Student: The target is a glutathione peroxidase from Basidiomycota.

Target sequence: MAAKQAAEKLISEHLVAVFSKSYCPYCSQAKSVIDKLGLDKSKVGILELDQMGSEGSDIQAYLQDKTGQRTVPNIFINQNHLGGCSDLLDAQKSGKLQKLIQ

Starting binder: SREQARRDLEEFRRAMPRDYRRHEGEFQRLLHDRGSEDDIERIREGLKDDDDKAQYFEVFVERARQ

Backbone model:
Amino acid sequence: MAAKQAAEKLISEHLVAVFSKSYCPYCSQAKSVIDKLGLDKSKVGILELDQMGSEGSDIQAYLQDKTGQRTVPNIFINQNHLGGCSDLLDAQKSGKLQKLIQ
Amino acid sequence: SREQARRDLEEFRRAMPRDYRRHEGEFQRLLHDRGSEDDIERIREGLKDDDDKAQYFEVFVERARQ
């Protein structure tokens, strides 16, 4: 299934994987938080699902099955599901985010 | 802020052109502080079946009122 392969590739190949939609303000916020971590660009993978036609919709459905989360941003760190924008902000506030990327 | 709402709407127009065109008048009135509660409800109803679009719109309304 092409959608599963694309999603798992992004997750496996990057320390931080973000499934996003280009129009989404919470996705923009999540990207800003991640940018401020100062990671090498190769460690952050992003897919803009709204720009991928039906494959983007299929990836979103796959992620819902995998994680229980349908919405974007859908964020993975070190191959583990972190959650959405609120989960990222919570991790940042608590100091957990900095530990997760070490 | 209203500037943030304007930038967000440009991205939405590019990404979701059919949804934008369906509600273009309402979006523009809201962005320029001429929108009504009816404008808000029409867009809200039109986007309700897609959680990401619905979420986008609630942020848009909040920012457009700033």

Tutor: All structures and binding effects here are computed, not measured.

Student: In the first trial, how does K53W+Y56N compare with the starting binder?

Tutor: It probably does far worse. Beforehand, binder Tyr56 rests against target Tyr23 and Pro25, while binder Lys53 only grazes Tyr23. The variant has no reliable binding pose. Losing the ring at 56 may matter, but the two substitutions are tested together. The start remains the parent sequence, the best so far, on which each trial builds.

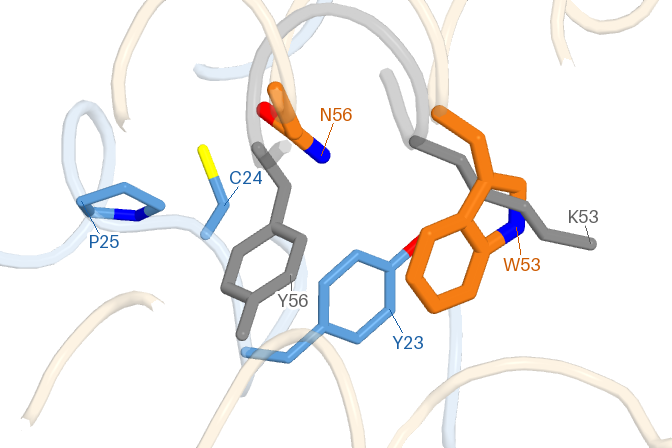
K53W+Y56N, with old side chains gray, new ones orange, and target Tyr23, Cys24 and Pro25 blue. Dashes in these pictures mark polar contacts in a single prediction; only those that persist from model to model count as bonds in the text.

Student: How does E11W+D52W change binding?

Tutor: It is predicted to erode binding severely. Binder Glu11 lies against target Tyr23. Binder Asp52 forms a salt bridge with target Lys21 and hydrogen bonds with target Gln60 and the Val72 backbone. Bulky, uncharged tryptophan seems unlikely to sustain that network, though the variant cannot be placed with confidence.

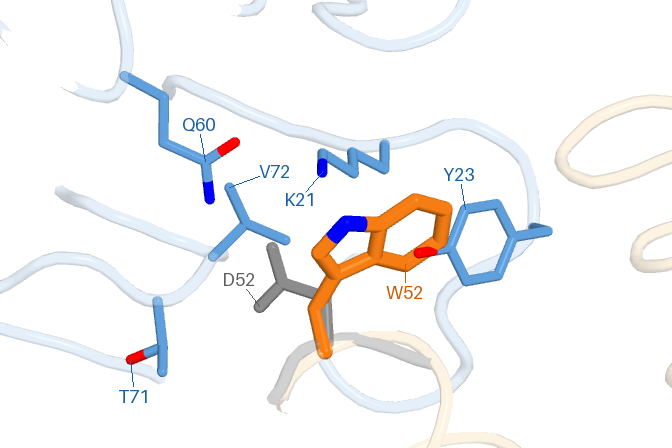
D52W, overlaid on the parent pose, near target Lys21, Gln60 and Val72.

Student: Does Q55I help or hurt?

Tutor: It likely hurts a lot. Binder Gln55 sits against target Tyr26, and no clear pose survives the substitution. Branched, nonpolar isoleucine may fit there less well than a flexible amide.

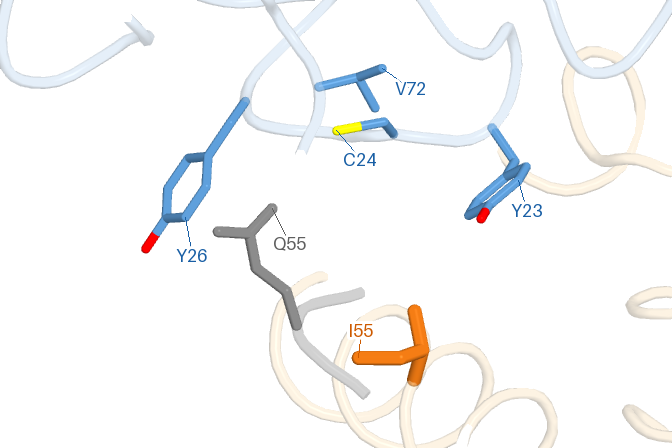
Q55I, overlaid on the parent pose, near target Tyr26.

Student: How does K53L compare with the parent sequence?

Tutor: It probably falls far short, and its placement is uncertain. Binder Lys53 hardly reaches target Tyr23, so the contacts don't explain such a loss.

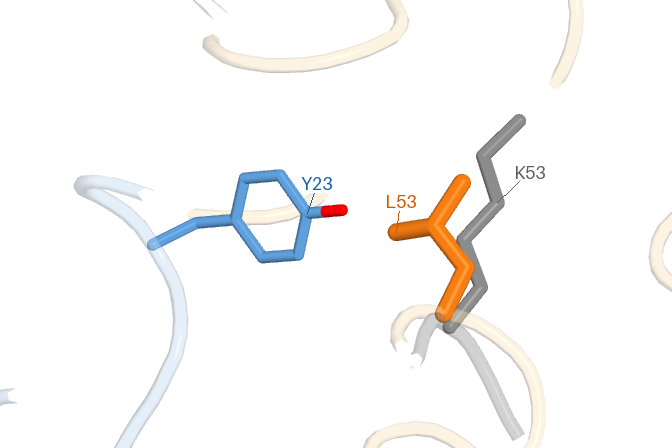
K53L beside target Tyr23.

Student: What does D8R+A15Y do to binding?

Tutor: Predicted binding drops sharply. In the binder's first helix, Asp8 meets target Pro25 and Ala15 meets target Tyr23. Either charge reversal or crowding by the new tyrosine could be responsible, but there is no dependable pose to inspect.

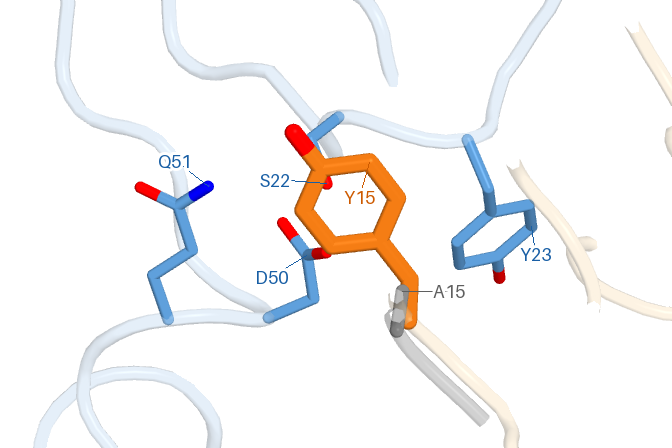
A15Y, overlaid on the parent pose, near target Ser22, Tyr23 and Asp50.

Student: Does D52E help or hurt?

Tutor: It is expected to hurt badly, leaving no settled pose. Glutamate keeps the charge but adds a carbon, suggesting that the bonds to target Lys21, Gln60 and Val72 depend on aspartate's exact reach.

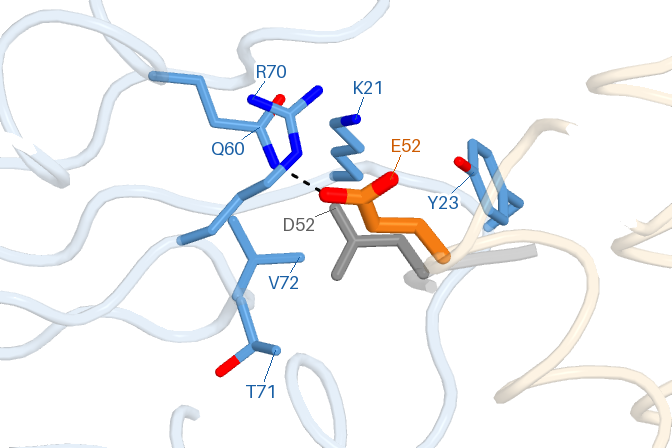
D52E near target Lys21, Gln60 and Val72.

Student: How does D50N+D51E fare?

Tutor: It probably trails the parent sequence by far, with no trustworthy pose. Where a loop enters the binder's fourth helix, its Asp50 and Asp51 merely brush target Tyr23 and Thr71, respectively. Such faint contacts leave the result unexplained.

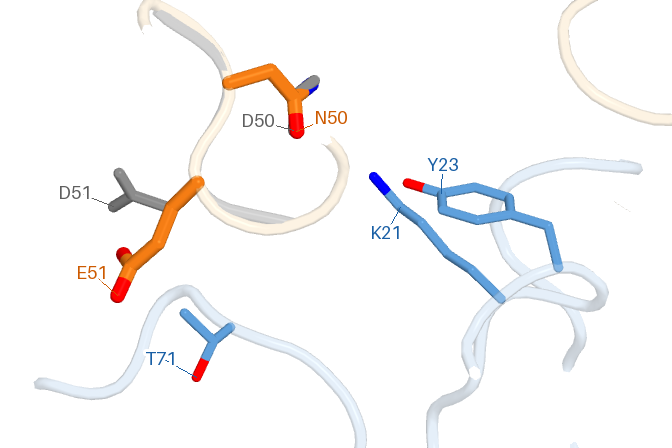
D50N+D51E, overlaid on the parent pose, near target Lys21, Tyr23 and Thr71.

Student: How does K53W+Q55F affect binding?

Tutor: Modelled binding weakens greatly, and the pose becomes uncertain. Large rings replace flexible, polar binder side chains near target Tyr23 and Tyr26. They may crowd the site, though neither can be blamed individually.

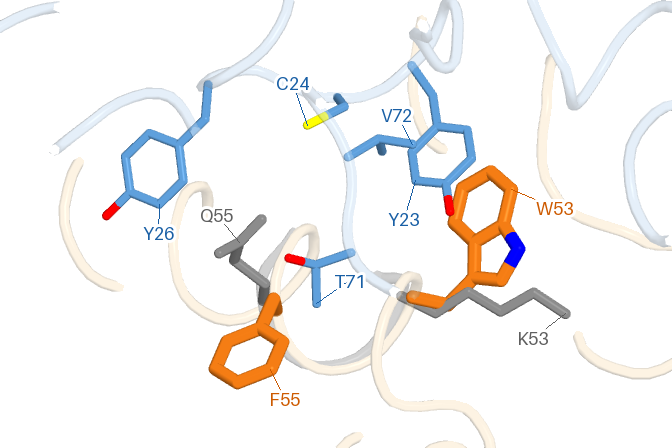
K53W+Q55F, overlaid on the parent pose, near target Tyr23 and Tyr26.

Student: Does Y56F help or hurt?

Tutor: It is predicted to help greatly. Binder Phe56 keeps the packing against target Tyr23 and Pro25, and a backbone hydrogen bond now links binder Lys53 with Tyr23. Only a hydroxyl is removed, which may let the ring settle better on this largely nonpolar patch. This variant becomes the parent sequence.

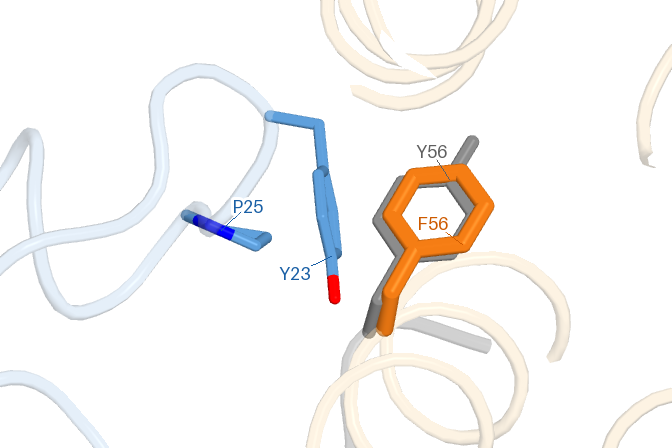
Y56F beside target Tyr23 and Pro25.

Student: How does D52V compare with that parent?

Tutor: It probably performs far worse. Binder Val52 touches target Lys21, Tyr23 and Cys24 but loses aspartate's salt bridge and hydrogen bonds. The binder shifts: its Asp8 gains a hydrogen bond to target Tyr26 and its Met16 meets target Pro25, while its Phe12, Ala15 and Lys53 lose their hold on target Tyr23. Asp52 thus appears to keep the interface aligned.

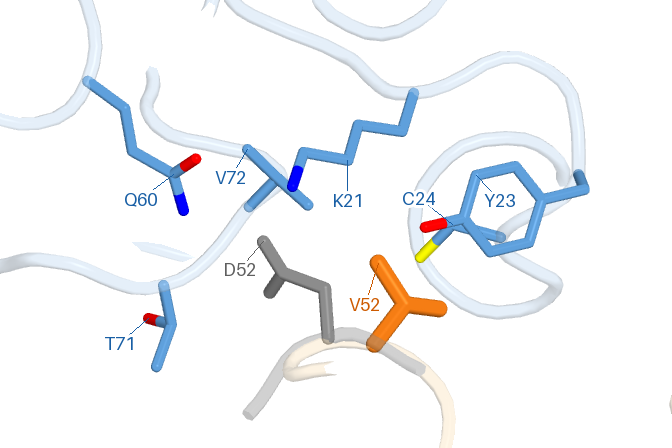
D52V near target Lys21, Tyr23, Cys24 and Gln60.

Student: What does E11R+D33G do to binding?

Tutor: It boosts predicted binding. In the parent sequence, binder Glu11 skims target Ser22 and Tyr23. Arg11 does likewise and also brushes target Ser28. Binder position 33, in a loop, has no lasting target contact before or after. The contacts don't explain the gain or show which substitution matters. Both are carried forward.

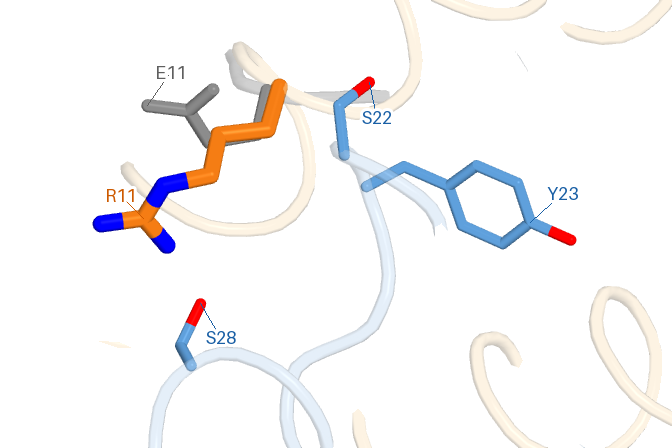
E11R near target Ser22, Tyr23 and Ser28.

Student: Does D50Y+V59A help or hurt?

Tutor: It likely hurts a great deal. Binder Val59 nestles against target Pro25 and Tyr26, whereas alanine scarcely reaches Pro25. Binder position 50 loses its faint contacts with target Lys21 and Tyr23, and the binder's Lys53 hydrogen bond disappears, although its Asp8 gains packing against Pro25. Lost nonpolar bulk at 59 is one plausible cause.

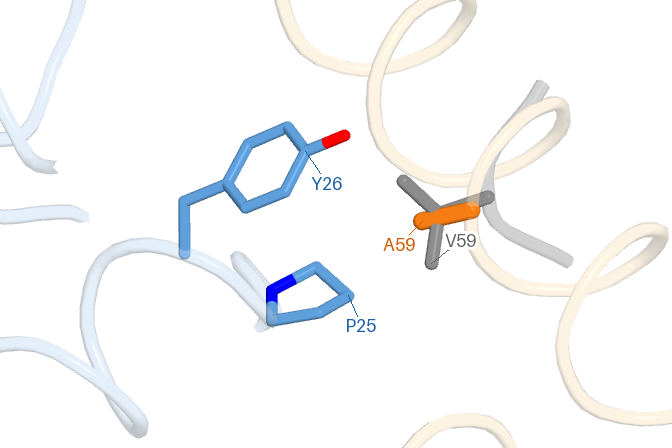
V59A beside target Pro25 and Tyr26.

Student: How does K53A+Q55E measure up?

Tutor: It probably falls well below the parent sequence. Binder Ala53 loses the backbone hydrogen bond to target Tyr23. Binder Glu55 still lies against target Tyr26, but brings a charge that may be costly to shield from water. New contacts from binder Arg11 to target Ser22 and from binder Ala15 to target Asp50 apparently don't compensate.

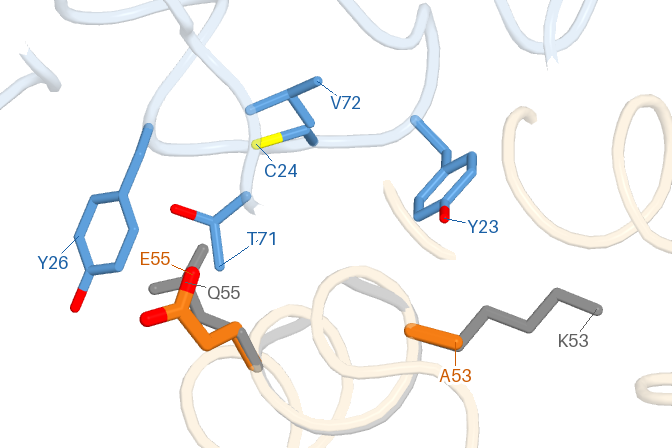
K53A+Q55E near target Tyr23 and Tyr26.

Student: How does D52H+Q55L change binding?

Tutor: Computed binding falls steeply, with no convincing pose. Histidine lacks the negative charge that pairs with target Lys21, and leucine removes the amide beside target Tyr26. Either could contribute.

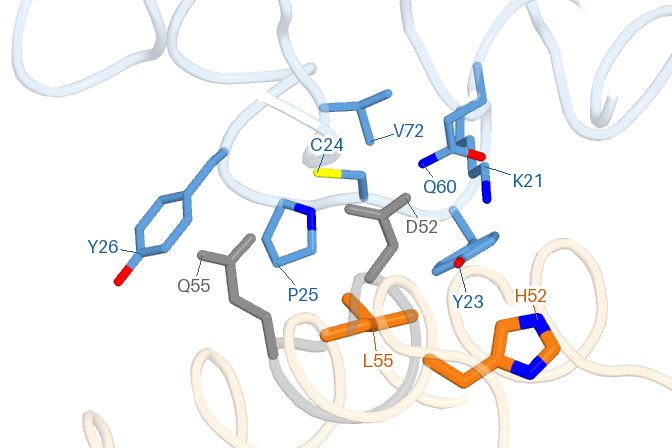
D52H+Q55L, overlaid on the parent pose, near target Lys21, Tyr26 and Gln60.

Student: Does F12V+D52E help or hurt?

Tutor: It is predicted to hurt severely, leaving the pose unresolved. Valine removes the binder's Phe12 ring from target Tyr23. D52E alone is already very damaging in an earlier trial, however, so valine's share is unknown.

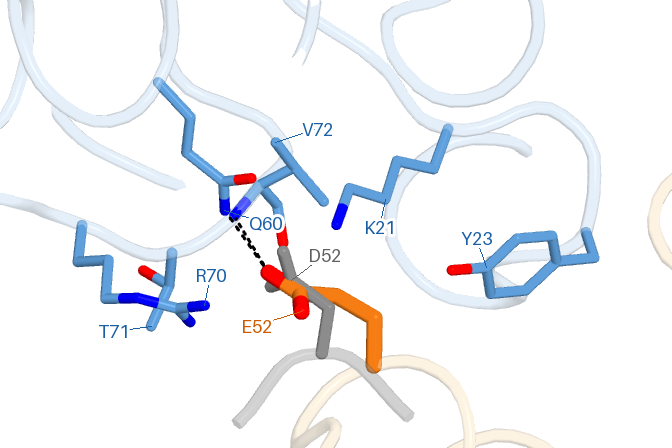
D52E near target Lys21, Gln60 and Val72.

Student: How does R63K compare with the parent sequence?

Tutor: It probably performs about the same. Both side chains are positive and only graze target Pro25 from the binder's fourth helix. The parent sequence keeps Arg63.

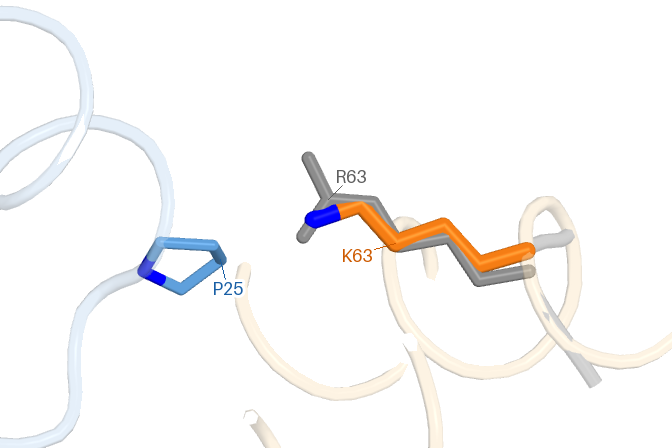
R63K near target Pro25.

Student: What does F12M+F56L do to binding?

Tutor: It is expected to erode binding heavily. Binder Phe12 and Phe56 both press against target Tyr23, and Phe56 also meets target Pro25. The replacements are still hydrophobic, yet no reliable pose emerges, suggesting that a flat ring matters at one or both positions.

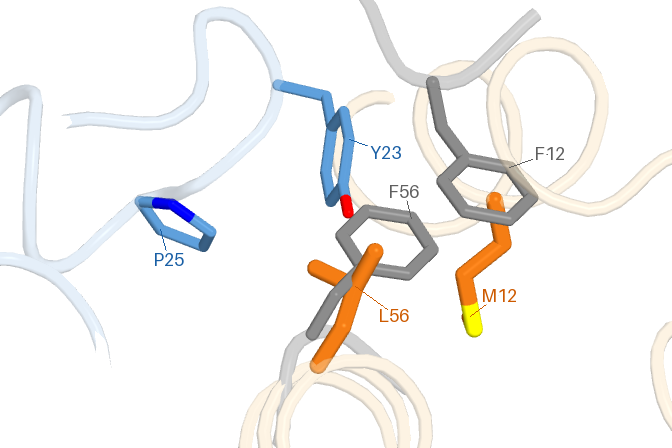
F12M+F56L beside target Tyr23 and Pro25.

Student: Which design is best overall?

Tutor: The one carrying E11R+D33G+Y56F, which is predicted to far outperform the start and has a confidently modelled interface.

Its sequence: SREQARRDLERFRRAMPRDYRRHEGEFQRLLHGRGSEDDIERIREGLKDDDDKAQFFEVFVERARQ

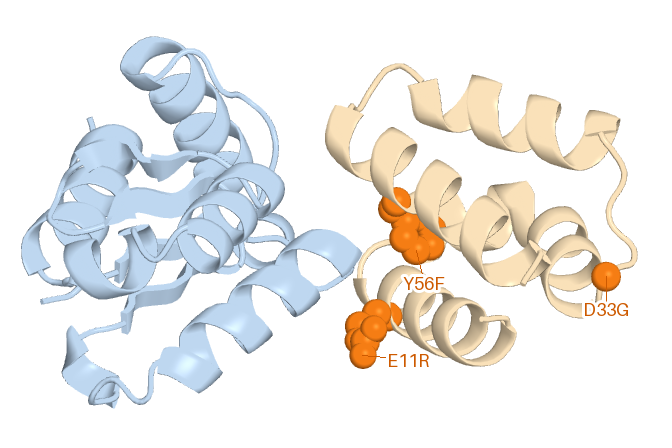
The whole final complex, with the target pale blue, the binder pale orange, and E11R+D33G+Y56F as orange spheres.

Student: What does this target want from a binder?

Tutor: The predictions favor nonpolar packing around target Tyr23, Pro25 and Tyr26, alongside a precise polar anchor. That anchor is binder Asp52, whose short, acidic side chain engages target Lys21, Gln60 and the Val72 backbone. Every variant replacing it fares far worse, even with glutamate.

For packing, they favor binder Phe12, Ala15 and Met16 against target Tyr23, Phe56 rather than tyrosine across Tyr23 and Pro25, and Val59 against Pro25 and Tyr26. Support for positions 12, 15 and 59 comes from contacts and paired substitutions, and for 16 from contacts alone. They also favor keeping the binder's neutral, polar Gln55 and its Lys53, and adding Arg11 with Gly33.

In the binder, they argue against hydrophobic replacements at 52, 53 or 55 and, less directly, against trimming the side chains at 12, 56 or 59.